Side-chain substitutions in a minibinder against dihydrofolate reductase

The target was dihydrofolate reductase from Desulfobotulus: MKAEKGIRVSLVMAQTLDGRTARSSLDPMDWTEAADKAHFSALTRRMGLVIMGSKTFDAMGGPLPGRKNVVFTRFPESRHDMSEGLEFTSDSVDAVLDGLAAEGYREAALIGGSRLNAAFAKAGRIHEIFVTVSPLIFGGGPGLFSENIPMDLLFVDAKPLGASSMLLHYRVRHGV

The starting design was a helical minibinder of 78 residues: GVEEKIEEIAKRFGLDEEELLKAYEIAKKNGFKLSKYMRFVFIDAAATAILNKKDEELLKELEEALEELEKEIEEEEE

The site combined a target helix, including Ala34, Lys37, Ala38, Ser41 and Arg45, with a loop running from Gly61 to Arg67 and another around Met82 and Ser83. All the structures and changes in binding that we will go through came from computation, and none was measured.

The binder's third helix lay across this surface. Its Tyr37, Phe40 and Val41 met the first of those target loops, while its Ile43, Ala47 and Leu51 rested against the target helix. Between these groups, binder Asp44 made polar contacts with target Ser41, Arg45 and Arg67. The binder's second helix and the loop after it covered the region around target Met82. Each variant was built on the running best, initially the starting design, and compared with it.

1. The predicted affinity conferred by K33Q roughly equalled that of the starting design. Binder Lys33, in the loop before the third helix, only grazed target Gly61, and glutamine made similarly faint contact with Gly61 and Asp58. The positive charge seemed to contribute little here, and the substitution was not kept.

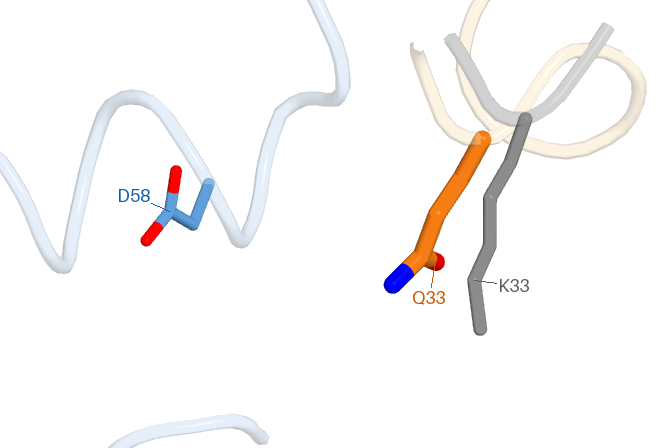
K33Q near target Asp58, with the old side chain in gray, the new one in orange and the target in blue. Only one of the repeated predictions is pictured each time, with dashes for its possible hydrogen bonds; the text follows the consensus of the predictions, so the two can differ.

2. Introducing A23V into the binder's second helix left its computed affinity essentially unchanged. Alanine had brushed target Pro65, whereas the larger valine found no lasting partner. Elsewhere, binder Glu19 lost its salt bridge to target Arg45 and its contact with Pro65, and binder Ile26 left target Ser83. In exchange, binder Glu56 hydrogen-bonded to the backbone of target Ala34, and binder Leu59 met target Lys37. These shifts may have offset one another, and Ala23 stayed.

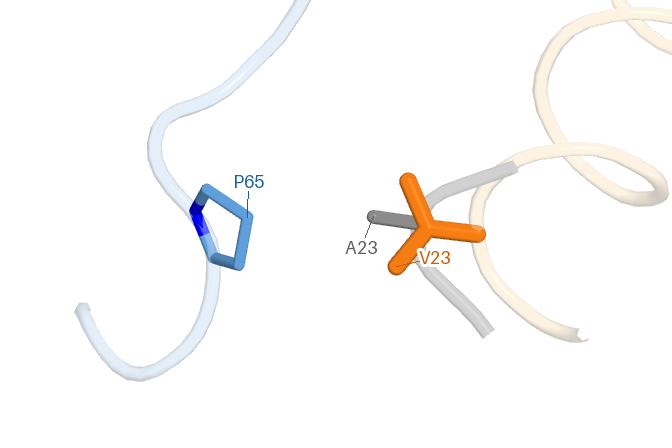
A23V beside target Pro65.

3. F40M in the binder was expected to raise affinity for the target. This third-helix position leaned against target Leu64 both before and after, so the contacts alone did not explain the gain. One possibility is that slender, flexible methionine settled against the leucine more comfortably than a rigid aromatic ring could. This variant became the running best.

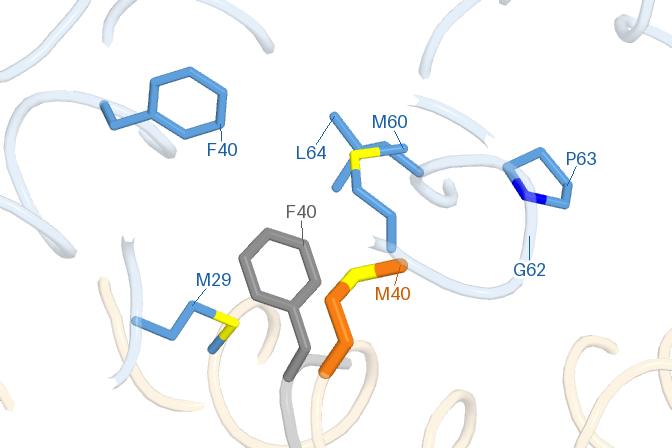
The binder's F40M among target Met29, Phe40, Met60, Gly62, Pro63 and Leu64.

4. N52A, when compared with the running best, produced about equivalent modelled binding. Binder Asn52, late in the third helix, had no persistent contact with the target, and alanine only skimmed target Ala38. Trading the amide for a methyl group apparently offered little new hydrophobic contact, so the asparagine was retained.

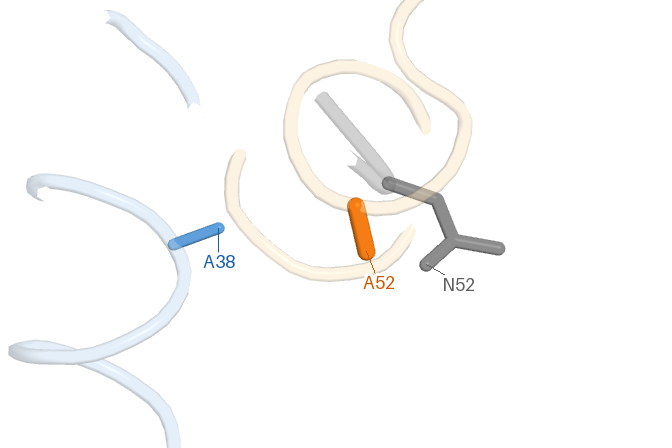
N52A next to target Ala38.

5. The predicted affinity conferred by E7K and F32Y together exceeded that of the running best. Position 7, in the binder's first helix, did not engage the target with either charge. In the binder's loop, Phe32 had lain against target Phe57, Gly62 and Pro63. Tyrosine gave up Phe57, kept Gly62 and Pro63, and both touched and hydrogen-bonded to target Asp81. Binder Asn30 also gained contact with Asp81 and a hydrogen bond to the backbone of target Met82. A ring tipped with a hydroxyl plausibly suited a loop surface bordered by a carboxylate, but neither substitution was tested alone, so the credit could not be divided. Both were carried forward.

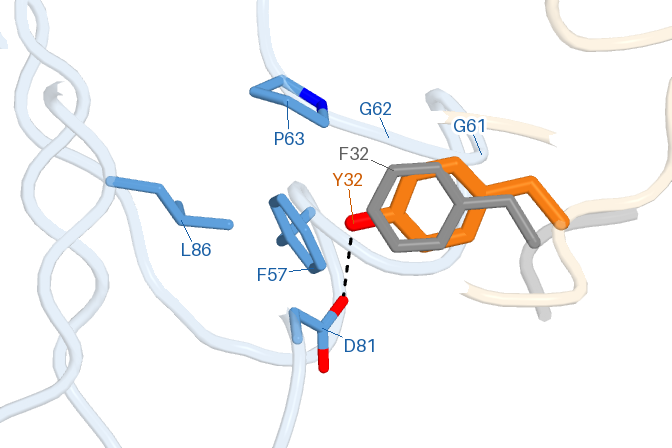
F32Y with target Phe57, Gly61, Gly62, Pro63, Asp81 and Leu86.

6. Introducing D44A into the binder greatly decreased its predicted affinity. From the middle of the third helix, Asp44 had formed salt bridges with target Arg45 and Arg67, and had hydrogen-bonded to target Ser41 through both side chain and backbone. Alanine scarcely reached any of them. Binder Asn30 and Thr48 also lost their packing against target Met82 and Arg45, respectively, and binder Lys36 lost its hydrogen bond to the backbone of target Asp58, although binder Tyr32 picked up target Gly61. The likeliest reading is that the carboxylate had anchored the helix at a positively charged patch, which a methyl group could not do. The variant was discarded.

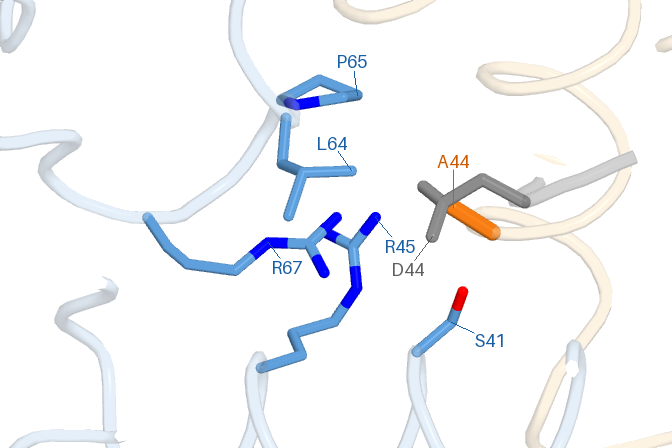
D44A facing target Ser41, Arg45, Leu64, Pro65 and Arg67.

7. M40W in the binder was expected to lower affinity for the target. Tryptophan preserved methionine's contact with target Leu64 and even extended to target Met60, so touching more of the target was no guarantee of improvement. Both phenylalanine and tryptophan had now fared worse than methionine, suggesting that this spot accommodated a flexible chain better than a bulky ring. Met40 remained.

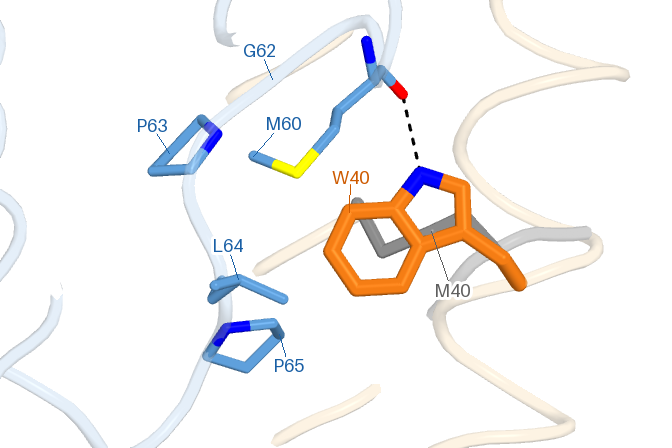
M40W against target Met60, Gly62, Pro63, Leu64 and Pro65.

8. L59E, when compared with the running best, produced tighter predicted binding. Leucine and glutamate alike, on the binder's fourth helix, made only glancing contact with target Ala34, so the direct contacts offered no explanation. Elsewhere, binder Asn52 settled against target Ala38, binder Thr48 left target Arg45, and binder Glu56 was no longer close to the like charge of target Glu33. A small adjustment that eased this repulsion may have helped. The variant became the running best.

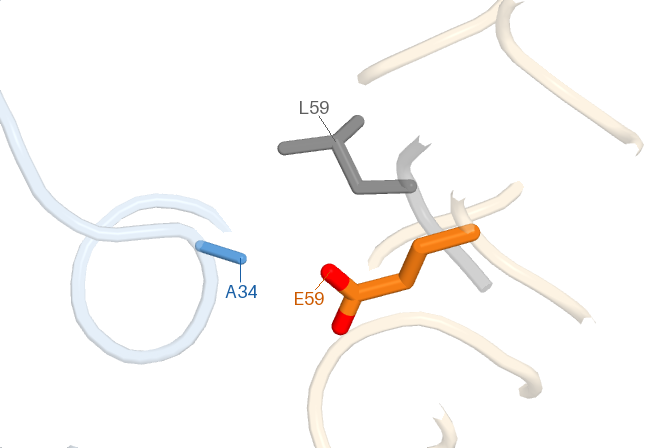
L59E near target Ala34.

9. The computed affinity conferred by G1S was about level with that of the running best. Neither glycine nor serine at the binder's amino terminus held any contact with the target, which presumably left the added hydroxyl with nothing to contribute. Gly1 was kept.

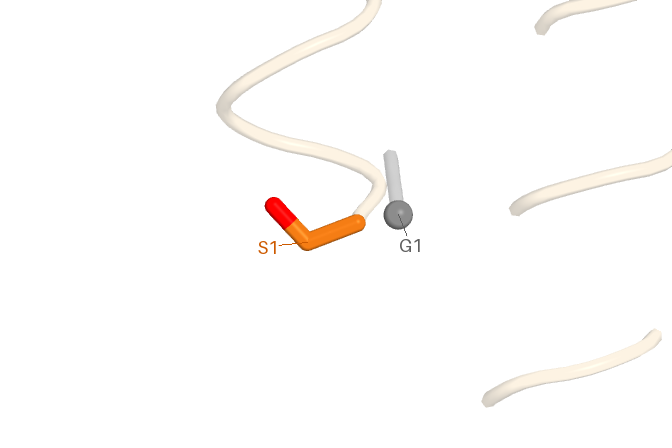
G1S, with no target residue close enough to be drawn.

10. Introducing E25R and I26E into the binder's second helix left its predicted affinity much as it was. Position 25 engaged the target in neither form. Ile26 had rested on target Ser83, and glutamate maintained that contact while adding a hydrogen bond. Binder Asn30 also bonded to Ser83, and binder Lys22 met target Glu84. Farther away, binder Leu51 moved from target Ala34 to Ala35, while binder Asn52 and Lys54 parted from target Ala38 and Gly162, respectively. Gains in one region may have balanced losses in the other, and neither substitution was adopted.

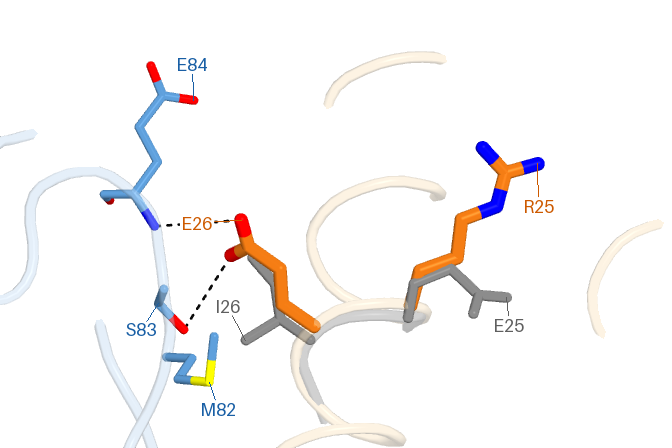
I26E and E25R with target Met82, Ser83 and Glu84.

11. I26E on its own was expected to leave affinity essentially intact. Glutamate again added a hydrogen bond to the contact that isoleucine had made with target Ser83, and now also bonded to the backbone of target Glu84. The gains at binder Lys22 and Asn30 recurred, as did the losses at Asn52 and Lys54. Polar groups must shed water to pair at an interface, which may be another reason the new bonds brought no net benefit. Ile26 stayed.

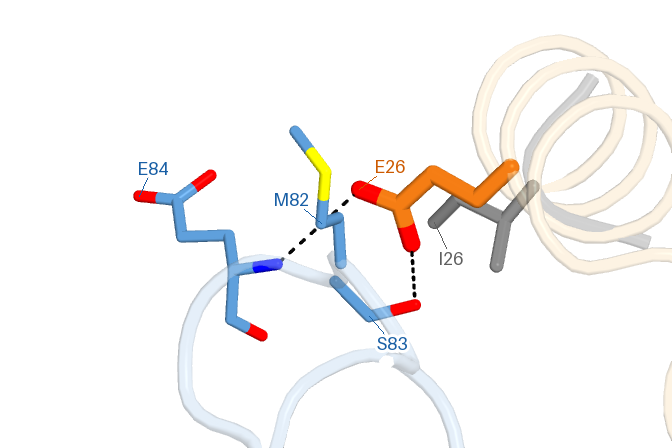
I26E alongside target Met82, Ser83 and Glu84.

12. N52A, tried on the updated running best, produced comparable modelled binding. This time binder Asn52 had been seated against target Ala38, and alanine reduced that to a light touch. Binder Lys54 also lost target Gly162. Neither contact appeared to matter much, and the running best stood.

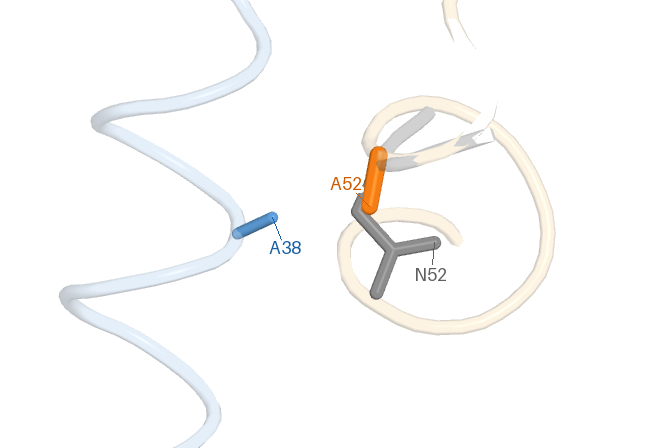
N52A shown with target Ala38.

13. The predicted affinity conferred by E25R alone approximately matched that of the running best. Neither glutamate nor arginine at this second-helix position had a stable partner on the target, which probably explains why even a charge reversal was tolerated. The substitution was set aside.

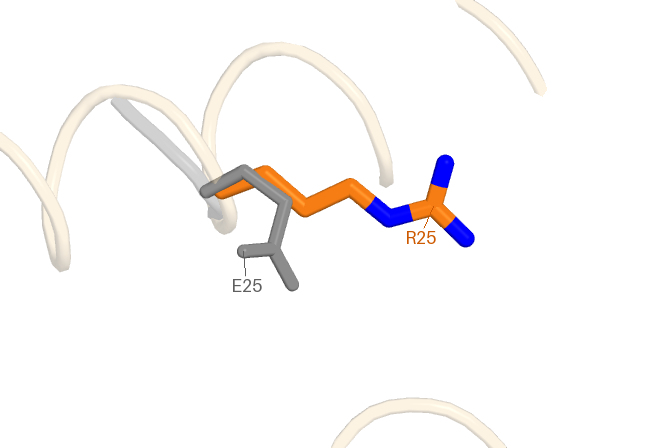
E25R, with no target residue near enough to appear.

14. Introducing E63Y into the binder's fourth helix made no appreciable difference to its computed affinity. Glutamate had made no sustained contact with the target, and the aromatic ring likewise found no target surface to cover. Binder Lys54 again came away from target Gly162 without evident cost. Glu63 was retained.

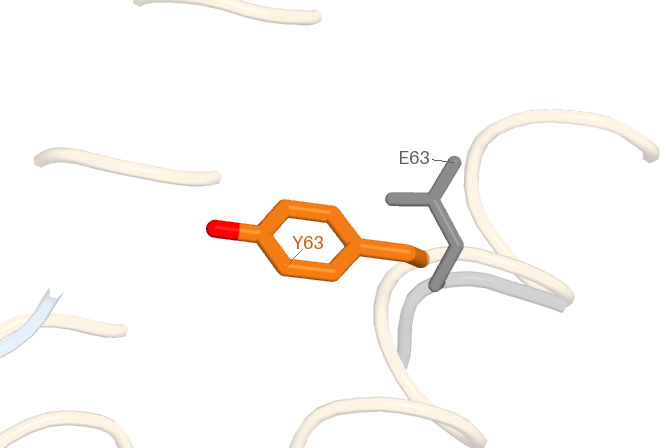
E63Y, with no target residue within drawing range.

15. N52Q in the binder was expected to leave affinity about where it was. Glutamine carried the same amide on a longer chain, but did not maintain asparagine's contact with target Ala38, and binder Lys54 lost target Gly162 as well. Together with the alanine variants, this suggested that position 52 was a tolerant edge of the interface. Asn52 remained.

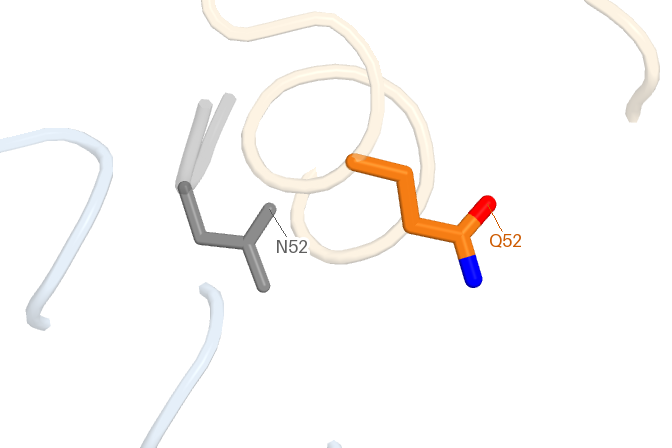
N52Q, with the old binder laid onto the new pose and no target residue close enough to be drawn.

16. K29N, when compared with the running best, produced roughly equivalent predicted binding. Lys29, in the binder's second helix, had only brushed target Met82, and the shorter asparagine had no regular contact at all. There was apparently little to lose, and the substitution was not taken up.

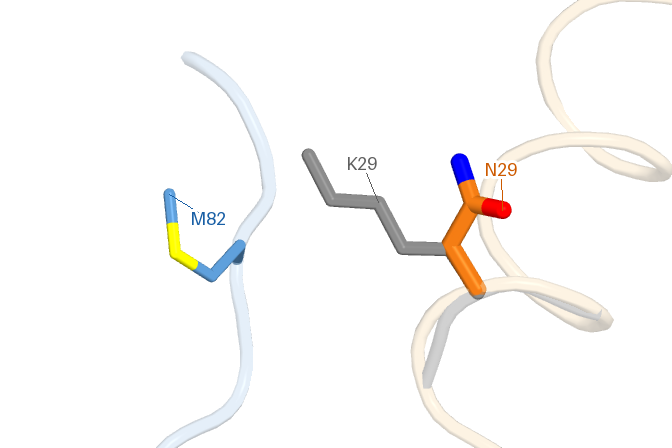
K29N near target Met82.

The best design overall carried E7K, F32Y, F40M and L59E. It was predicted to bind far better than the starting design, and its interface was modelled with confidence.

Its sequence was: GVEEKIKEIAKRFGLDEEELLKAYEIAKKNGYKLSKYMRMVFIDAAATAILNKKDEELEKELEEALEELEKEIEEEEE

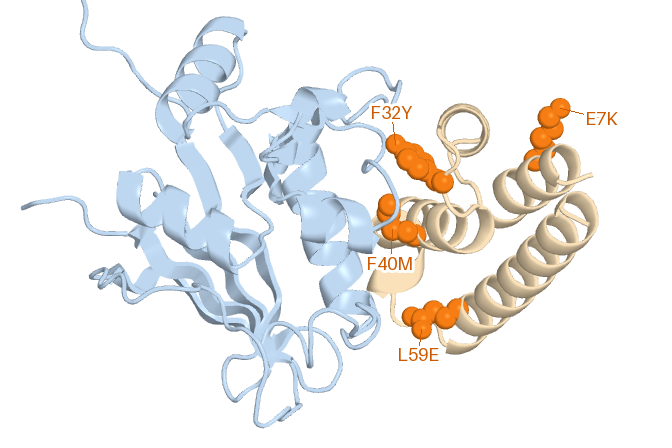
The whole final complex, with the target in pale blue, the binder in pale orange and the side chains that differ from the start as orange spheres.

So what did this target want from a binder? The predictions favored, most clearly, an aspartate at binder position 44, facing target Ser41, Arg45 and Arg67. Beside it, they favored flexible methionine at position 40 against target Leu64. They also favored tyrosine at position 32, within hydrogen-bonding reach of target Asp81, though that was tested only together with Lys7, and glutamate over leucine at position 59, perhaps for indirect reasons. Binder Tyr37 and Val41 covered the target loop around Pro63 and Pro65, and binder Ile43, Ala47 and Leu51 gave the target helix a hydrophobic partner, but these positions were never varied.

The things to avoid, by these predictions, were removing the carboxylate at position 44 and placing a bulky aromatic ring at position 40. Extra hydrogen bonds around target Ser83 brought no net gain, and neither did the substitutions tried at binder positions 1, 23, 25, 29, 33, 52 and 63. Matched charge and a suitable shape at the center of the site appeared to count for more than added contacts at its rim.